The site on this GLPGLI family protein from Sphingobacteriaceae mixes aromatic and aliphatic side chains with charged and polar ones, spread over strands, loops and helices. A helical binder has to cover the greasy parts without burying polar groups that then have no partner.

Target sequence: MNKGFFLASLLSISVYTAQAQFKISQDIVGTPIGTKPERTFIGTEYLYDSFIKGHVLQADEKYFNNMDLNYDVMSDRLVFLSGGQEMAFKNPVKEFQLIKPKTSPLYLEVFRNGFPPYGNYTEKSYYMVLNSGKAIALKKPVKAIVEVTPYGSARSQKTIVNSELYFIYNNGQMLKVKKDKKSLLNALNDKKEPLTKFITDKKLNFKSDEDIQMLLEYYNSLSAS

The starting minibinder, 83 residues long: MSRERMRELIEEIEELIEIIEALGKLMQGLYEELDKEGDKKKAKEIYTAIIRVHDIARSLHLRIQALIFELKELARDEKRRRR

Folding the sequences together gives this model.
């Protein structure tokens, strides 16, 4: 009877198709993030309140686009969604890009690791890259848990507060900076005079990251050879 | 003098906006091609192009912000000169 051959052939085709699908699934290998303990704080460890579209470059040069991503700032870890499950990447990620909510899709937030260690930060720590060029301004989102006693309450509660650290990466060195003229000029001191004139002429006050980006683009235009 | 400078600033801003809009269409097309691309080398080339388009768009955005700031300063000076 040839019915058994046809069934075996159909099963062989199904197995072959499943192996192709399994191979594709294995290119994005992640580990489920386990059950989170009961939250004892108000706020989120994530950079954004919800997962957003973004792109990933792994250290082995594999690229994955249009993923649902969020950045766990407190654990310094990129998280992706797969079937509603929060997943950590198994293979190292050297760069990821987030499509910033409520902005033009042209304005990606680019995050990289591989920078020199600084304090408790390592080569695996992610920094937001503010510009391209020889000297690079880096932004580190920081979340801290503080205890706050709400007005009229007898109990304190733990609340996440956000802050940011800034660095200049230049000549293989990480320098921590403040968002002010003095700190930035000290970090870029080989061009201090023209940068001082530029800051004055453009009335840069560094209240926004755009002022830092403008300064770094100008610095790099002077240093190009 | 200041009105001619303001006109020049507005014209440059308009040109930069048109370029940024064209870069947006290019970037969306590059992401669509990257999503389809199965070859690792070609995918890396498309990714590199996306990063370059992003860098150009960021630089143009920064230039627009500088021009808007100058335009606002000129507009404030013009108001102070009028009685």
């Amino acid at each position: 009877m040839n019915k058994g051959f046809f069934l075996a052939s159909l099963l062989s085709i199904s197995v072959y198709t499943a192996q192709a699908q399994f191979k594709i699934s294995q290119d994005i290998v992640g580990t489920p993030i386990g059950t989170k303990p009961e939250r004892t704080f108000i706020g989120t460890e994530y950079l954004y309140d919800s997962f957003i579209k973004g792109h990933v470059l792994q250290a082995d040069e594999k690229y994955f686009n249009n993923m649902d991503l969020n950045y766990d700032v407190m654990s310094d870890r990129l998280v992706f969604l797969s079937g509603g499950q929060e997943m950590a990447f198994k293979n190292p990620v050297k760069e990821f890009q987030l499509i910033k909510p409520k902005t033009s899709p042209l304005y990606l937030e680019v995050f990289r690791n591989g920078f020199p260690p600084y304090g408790n930060y390592t080569e695996k720590s992610y920094y937001m890259v503010l510009n391209s060029g020889k000297a690079i301004a880096l932004k580190k989102p920081v979340k801290a848990i503080v205890e706050v006693t709400p007005y009229g309450s007898a109990r304190s509660q733990k609340t996440i507060v956000n802050s940011e650290l800034y660095f200049i990466y230049n000549n293989g060195q990480m320098l921590k900076v403040k968002k002010d003229k003095k700190s930035l000029l000290n970090a870029l001191n080989d061009k201090k005079e023209p940068l001082t004139k530029f800051i004055t002429d453009k009335k840069l006050n560094f209240k926004s990251d755009e002022d830092i980006q403008m300064l770094l683009e100008y610095y790099n235009s002077l240093s190009a050879s | 003098m200041s009105r001619e400078r303001m006109r020049e600033l507005i014209e440059e801003i308009e040109e930069l906006i048109e370029i940024i809009e064209a870069l947006g269409k290019l970037m969306q097309g590059l992401y669509e091609e990257l999503d389809k691309e199965g070859d690792k080398k070609k995918a890396k080339e498309i990714y590199t192009a996306i990063i370059r388009v992003h860098d150009i768009a960021r630089s143009l955005h920064l230039r627009i912000q500088a021009l808007i700031f100058e335009l606002k300063e000129l507009a404030r000076d013009e108001k102070r000169r009028r009685r």

All structures and binding outcomes here are computed, not measured. Each design changes the reference, meaning the best design so far. At first that is the starting binder, which has no reliable placement on the target.

## Design 1: H54F

Binder H54, in helix 2, has no assignable contacts and becomes phenylalanine. The variant is predicted to lose affinity. It has no trustworthy pose either, so contacts cannot explain the loss.

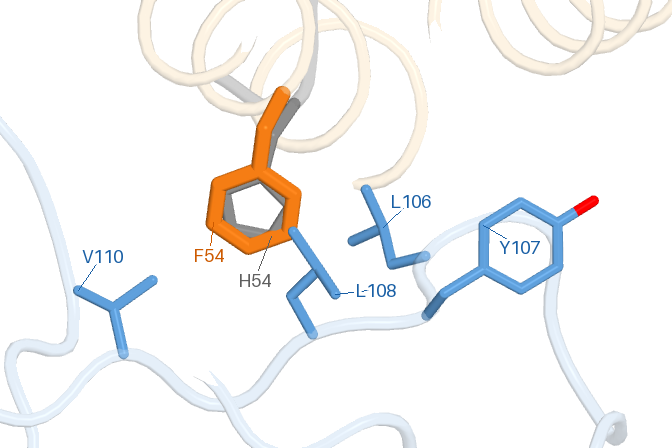
H54F with target L106, Y107, L108 and V110, showing the old side chain in gray, the new one in orange and target residues in blue. In every panel, a dashed line is a polar contact in that particular model; the text counts only contacts that most of the models share.

## Design 2: L34F

Binder L34, in helix 1 and without known partners, becomes aromatic. With L34F introduced, the predicted verdict is impaired binding. The binder remains unplaced, leaving the cause open, and the change is dropped.

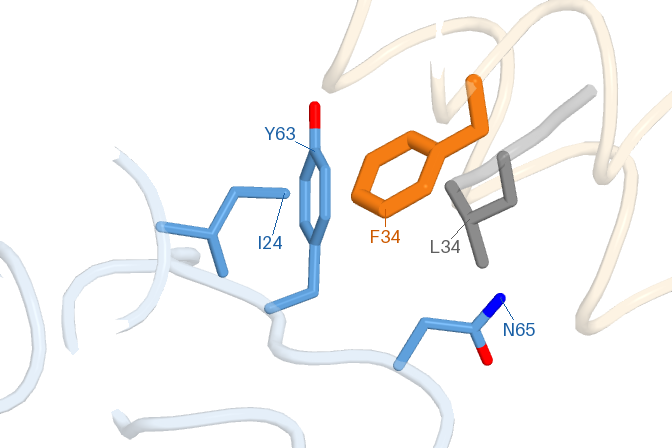
L34F with target I24, Y63 and N65.

## Design 3: G24L and A43M

Two small binder residues grow, G24 in helix 1 and A43 in helix 2. The prediction flags a possible affinity loss. Neither version docks convincingly, and the two effects cannot be separated.

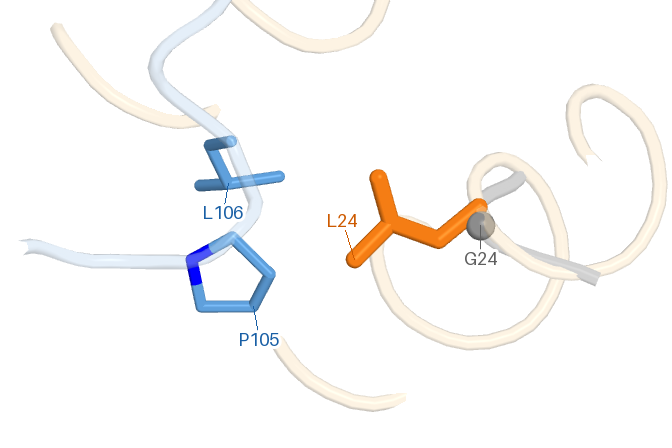
G24L near target P105 and L106, with the old binder laid onto the new pose.

## Design 4: R58W and F69Y

In helix 2, binder R58 trades its charge for an indole and F69 acquires a hydroxyl. Should both changes be made, recognition is expected to deteriorate. Again there is no dependable complex to interpret.

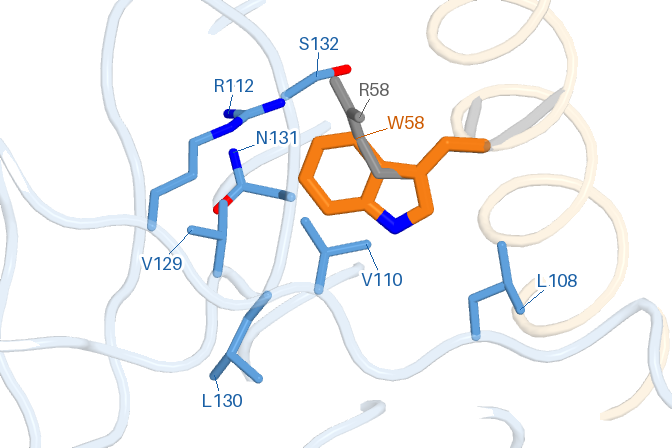
R58W near target L108, V110, R112 and V129 through S132, with the old binder laid onto the new pose.

## Design 5: Y47L and R58L

Binder Y47 and R58, both in helix 2, become leucines. This variant loses predicted affinity, with no settled pose to suggest why. The starting binder is still the reference.

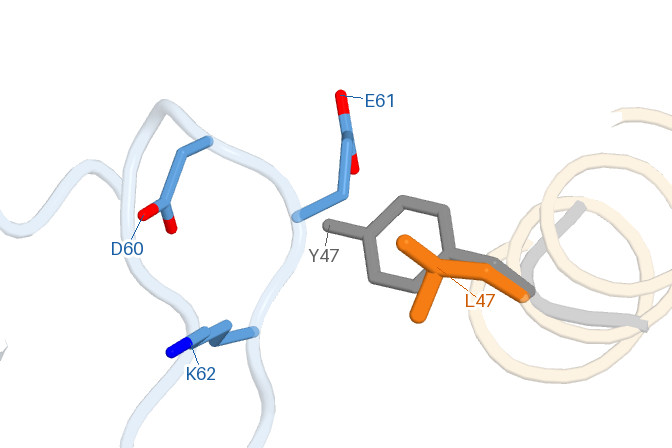
Y47L near target D60, E61 and K62, with the old binder laid onto the new pose.

## Design 6: K40Q and Y47W

Binder K40 loses its charge and Y47 gets a larger ring system; neither helix 2 residue has defined contacts beforehand. The computed verdict is a large improvement, and this becomes the reference.

A credible pose now appears. Binder W47 lies against target strand residues H55, V56, L57, Y63, E95 and Q97, while binder Q40 only grazes target E61, K62 and Y63. A broad indole can cover nonpolar atoms while offering its NH to polar neighbours, so it plausibly anchors the binder, although this pair does not isolate it.

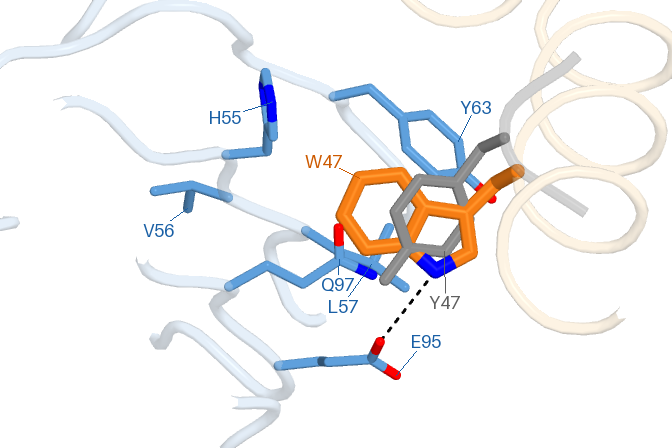
Y47W with target H55, V56, L57, Y63, E95 and Q97.

## Design 7: I51L

Binder I51, a turn along from W47, brushes target E95, Q97 and R112. Changing it to leucine is flagged as a predicted affinity gain, and the change is kept.

L51 adds target V110 to those light contacts. Moving the branch away from the backbone may improve the fit, and leucine also generally suits a helix better.

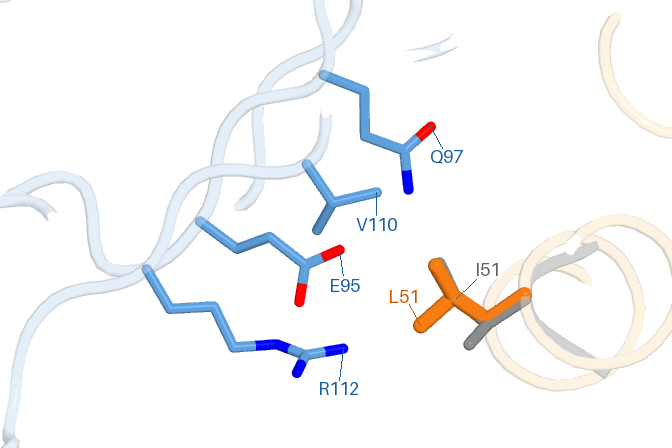
I51L with target E95, Q97, V110 and R112, the old binder laid onto the new pose.

## Design 8: L34F and H61Y

Binder L34 rests on target Y63 and N65, while binder H61, in helix 2, touches target L106 and hydrogen bonds to E210. With L34F and H61Y, recognition is predicted to improve, and both carry forward.

F34 adds target H55 and a backbone hydrogen bond with N65. Y61 both bonds to and packs against target E210. Binder Q40 settles onto target K62 and Y63, though binder W47 loses a hydrogen bond to target E95 and binder Q65 leaves target E210. Neither change can claim the gain alone. L34F is unfavourable in design 2, so any benefit from it may require an already anchored binder.

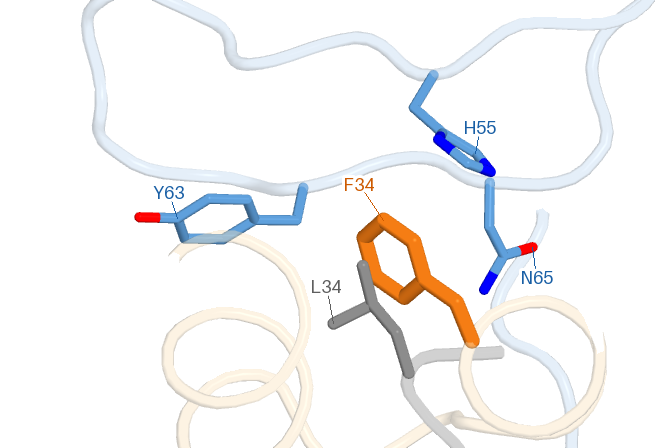
L34F with target H55, Y63 and N65.

## Design 9: H54F and R58Y

Binder H54 hydrogen bonds to the backbone of target L106 and L108 and leans on L108; binder R58 lies against target N131 and Q213. The variant with both changes suffers a large loss of predicted affinity and is discarded.

The binder can no longer be placed reliably. Phenylalanine cannot make histidine's hydrogen bonds, a likely cost that agrees with design 1, but R58Y may contribute too.

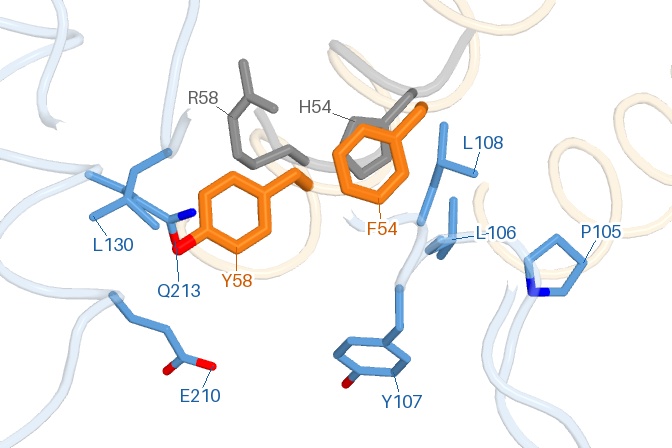
R58Y and H54F laid onto the earlier pose, with target P105 through L108, L130, E210 and Q213.

## Design 10: A43M

Binder A43 touches only target Y63. If methionine is introduced, the modelled verdict is improved binding, making this the reference.

M43 reaches across target Y63, F64 and N65. The pose also shifts, bringing binder L23 and M27 onto target L106 and binder Q28 onto target P105. The long, flexible side chain probably fills space that alanine leaves empty, and the reseating of helix 1 may help. Its place in the losing pair of design 3 is thus a poor guide to its value here.

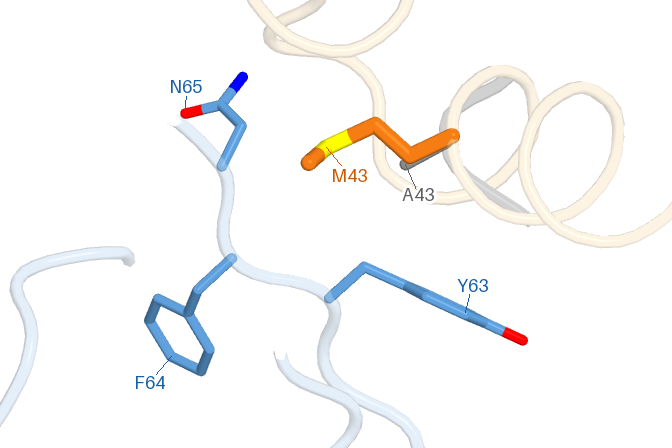
A43M with target Y63, F64 and N65.

## Design 11: G24L and K44R

Binder G24 sits at the fringe of target P105 and L106, and binder K44, in helix 2, rests on target Y63. The prediction flags this pair for a possible affinity loss, so the reference stands.

R44 keeps the same partner. L24 presses on target P105 and L106, but the loop contacts just gained by binder L23, M27 and Q28 disappear. The added bulk may displace its neighbours, though the pair alone cannot establish that.

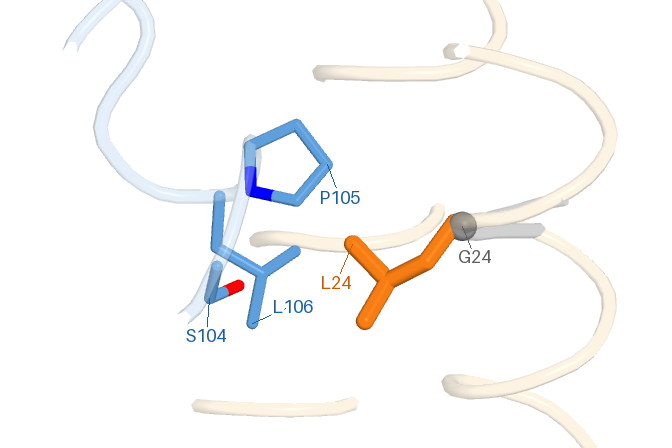
G24L with target S104, P105 and L106.

## Design 12: Q28D and Y31I

In helix 1, binder Q28 touches target P105, while binder Y31 contacts target H55, I99, P105 and L108 and hydrogen bonds to the P105 backbone. Should both be changed, predicted recognition continues about unaltered, and neither change is kept.

D28 forms a salt bridge with target K102 and hydrogen bonds with Y107. I31 meets target H55, I99 and Y107. Binder M27 moves from target P105 and L106 to Y107, and binder R58 replaces L23 against target L106. The new contacts seem to offset those surrendered.

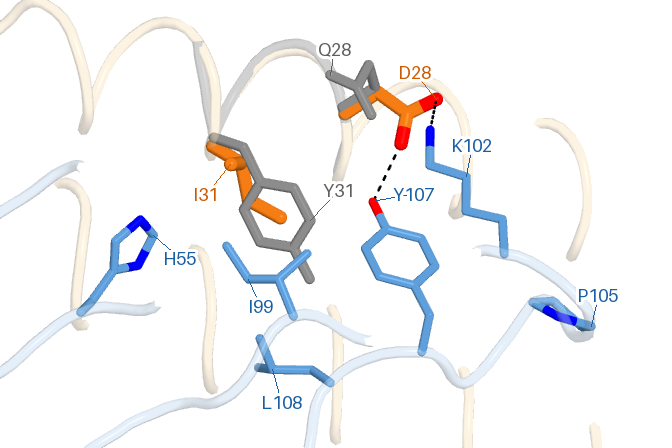
Y31I and Q28D with target H55, I99, K102, P105, Y107 and L108.

## Design 13: G24L

Binder G24, which skims target P105 and L106, now changes by itself. The G24L variant is predicted to lose affinity, so glycine stays.

L24 makes a backbone hydrogen bond with target Y107, and the loop contacts rearrange. As in design 11, binder L23 and M27 lose target L106. That shared loss suggests leucine is too bulky to let helix 1 keep its seat on the loop.

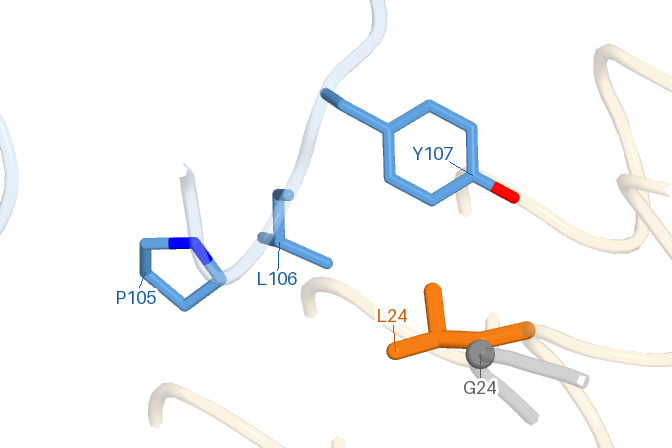
G24L with target P105, L106 and Y107.

## Design 14: D35N

Binder D35, in helix 1, hydrogen bonds to target H55, has backbone hydrogen bonds with N65 and N66, and packs against N66. With asparagine there, the computed verdict is essentially no change, and D35 is retained.

N35 engages the same partners, suggesting that hydrogen bonding matters more here than charge.

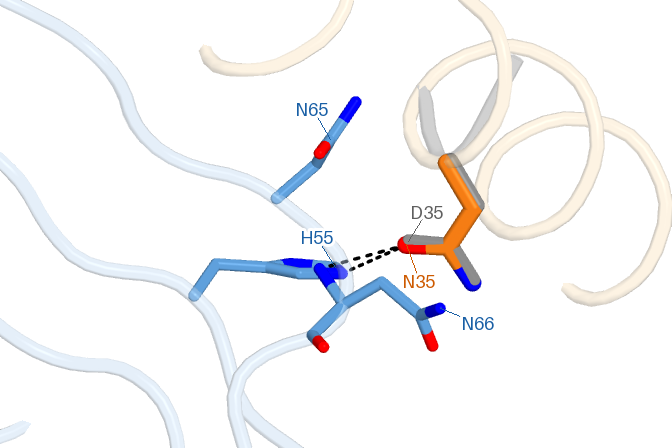
D35N with target H55, N65 and N66.

## Design 15: W47E

In the reference, binder W47 covers target H55, V56, L57, Y63, E95 and Q97 and again hydrogen bonds to E95. Glutamate in its place is flagged for a large predicted affinity loss and is rejected.

No reliable pose survives. The likely reason is the loss of a broad packing surface, perhaps compounded by a negative charge beside target E95.

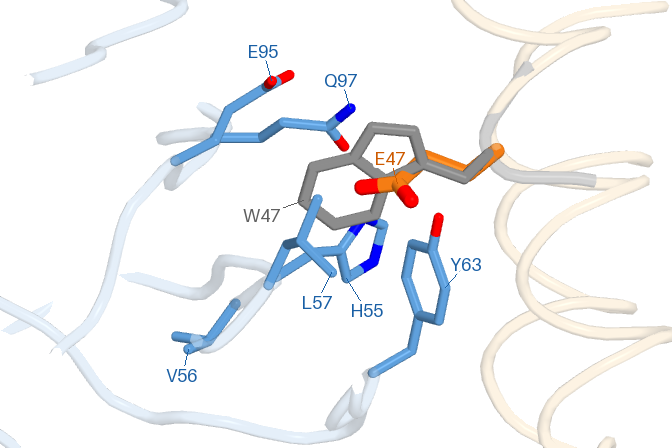
W47E laid onto the earlier pose, with target H55, V56, L57, Y63, E95 and Q97.

## Design 16: M43V and S59V

Binder M43 spans target Y63, F64 and N65, and binder S59, in helix 2, hydrogen bonds to target E217. Should both become valine, recognition is expected to deteriorate, so the reference holds.

V43 reaches only target Y63, and V59 hardly meets target E217, which instead pairs with binder R58. Binder D35 loses its bonds to target H55 and N65, and binder Q28 leaves target P105. Shorter reach, the missing hydroxyl or both could be responsible.

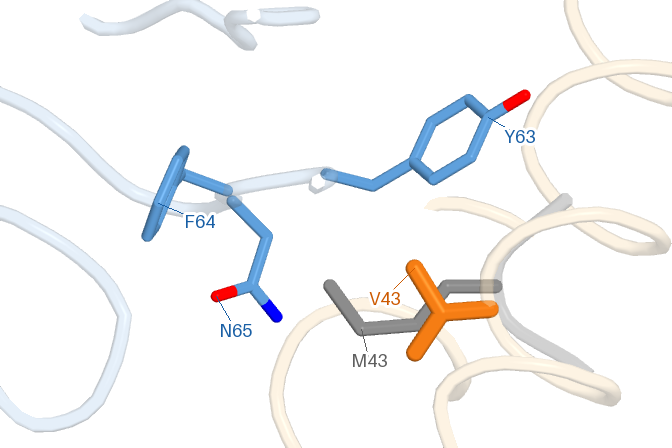
M43V with target Y63, F64 and N65.

## Design 17: A66S

Binder A66, in helix 2, has no lasting contact with the target. The A66S variant roughly keeps its predicted affinity and is not adopted.

S66 hydrogen bonds to target K202, but such a bond to a flexible lysine probably does little more than replace bonds to water.

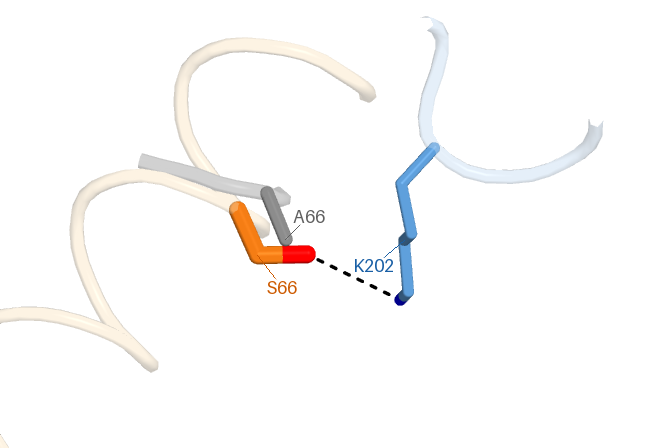
A66S with target K202.

## Design 18: Q28Y and F34I

Binder Q28 rests on target P105, and binder F34 on target H55, Y63 and N65. With Q28Y and F34I introduced, the predicted verdict is impairment, and both are dropped.

Y28 finds no steady partner. I34 keeps target H55 and the backbone bond with N65 but loses its other packing. Binder L23 and M27 leave target L106, and binder Y31 loses its bond to target P105. Helix 1 appears to loosen, and either change could be the cause.

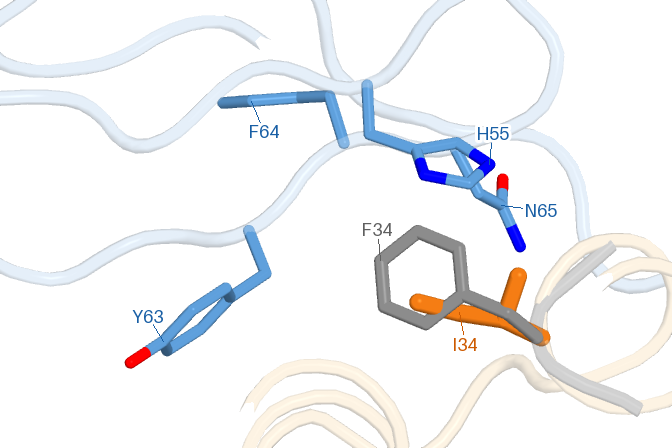
F34I with target H55, Y63, F64 and N65.

## What the target wants

The best overall is design 10, carrying L34F, K40Q, A43M, Y47W, I51L and H61Y. It has a confidently modelled interface and is predicted to bind far better than the start.

Its sequence: MSRERMRELIEEIEELIEIIEALGKLMQGLYEEFDKEGDQKKMKEIWTAILRVHDIARSLYLRIQALIFELKELARDEKRRRR

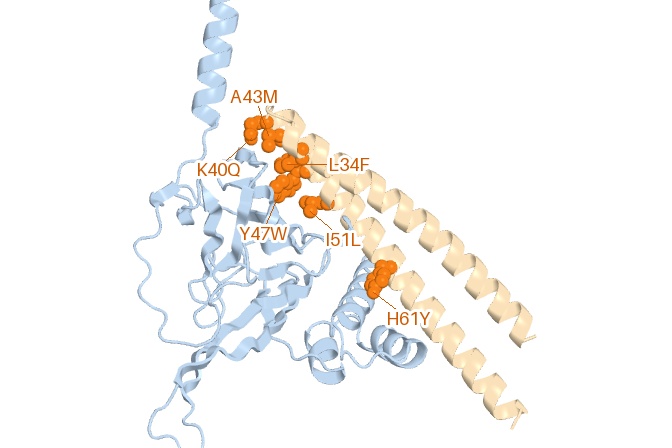
The final complex, with the target pale blue, the binder pale orange and side chains that differ from the start as orange spheres.

The predictions favor tryptophan at binder position 47, against the target strands around H55, Y63 and E95, flanked by a long methionine at binder position 43 and leucine at 51. Single changes support each of these. Binder F34, Q40 and Y61 extend the interface, but their evidence comes from pairs.

At the target loop around P105 and L106, the favored arrangement has packing from binder L23, M27 and Y31, glycine at 24, and histidine at 54 to bond with the target backbone, although binder D28 with I31 does about as well. Binder position 35 accepts either an acid or an amide. Against the target's helical residues, the best model keeps binder R58, S59, Y61 and L62, while an extra hydrogen bond from position 66 adds no clear benefit.

On the binder, the predictions argue against glutamate at 47 and leucine at 24, and against the pairs H54F with R58Y, M43V with S59V, and Q28Y with F34I. They favor a new contact most when the binder's existing packing largely survives it.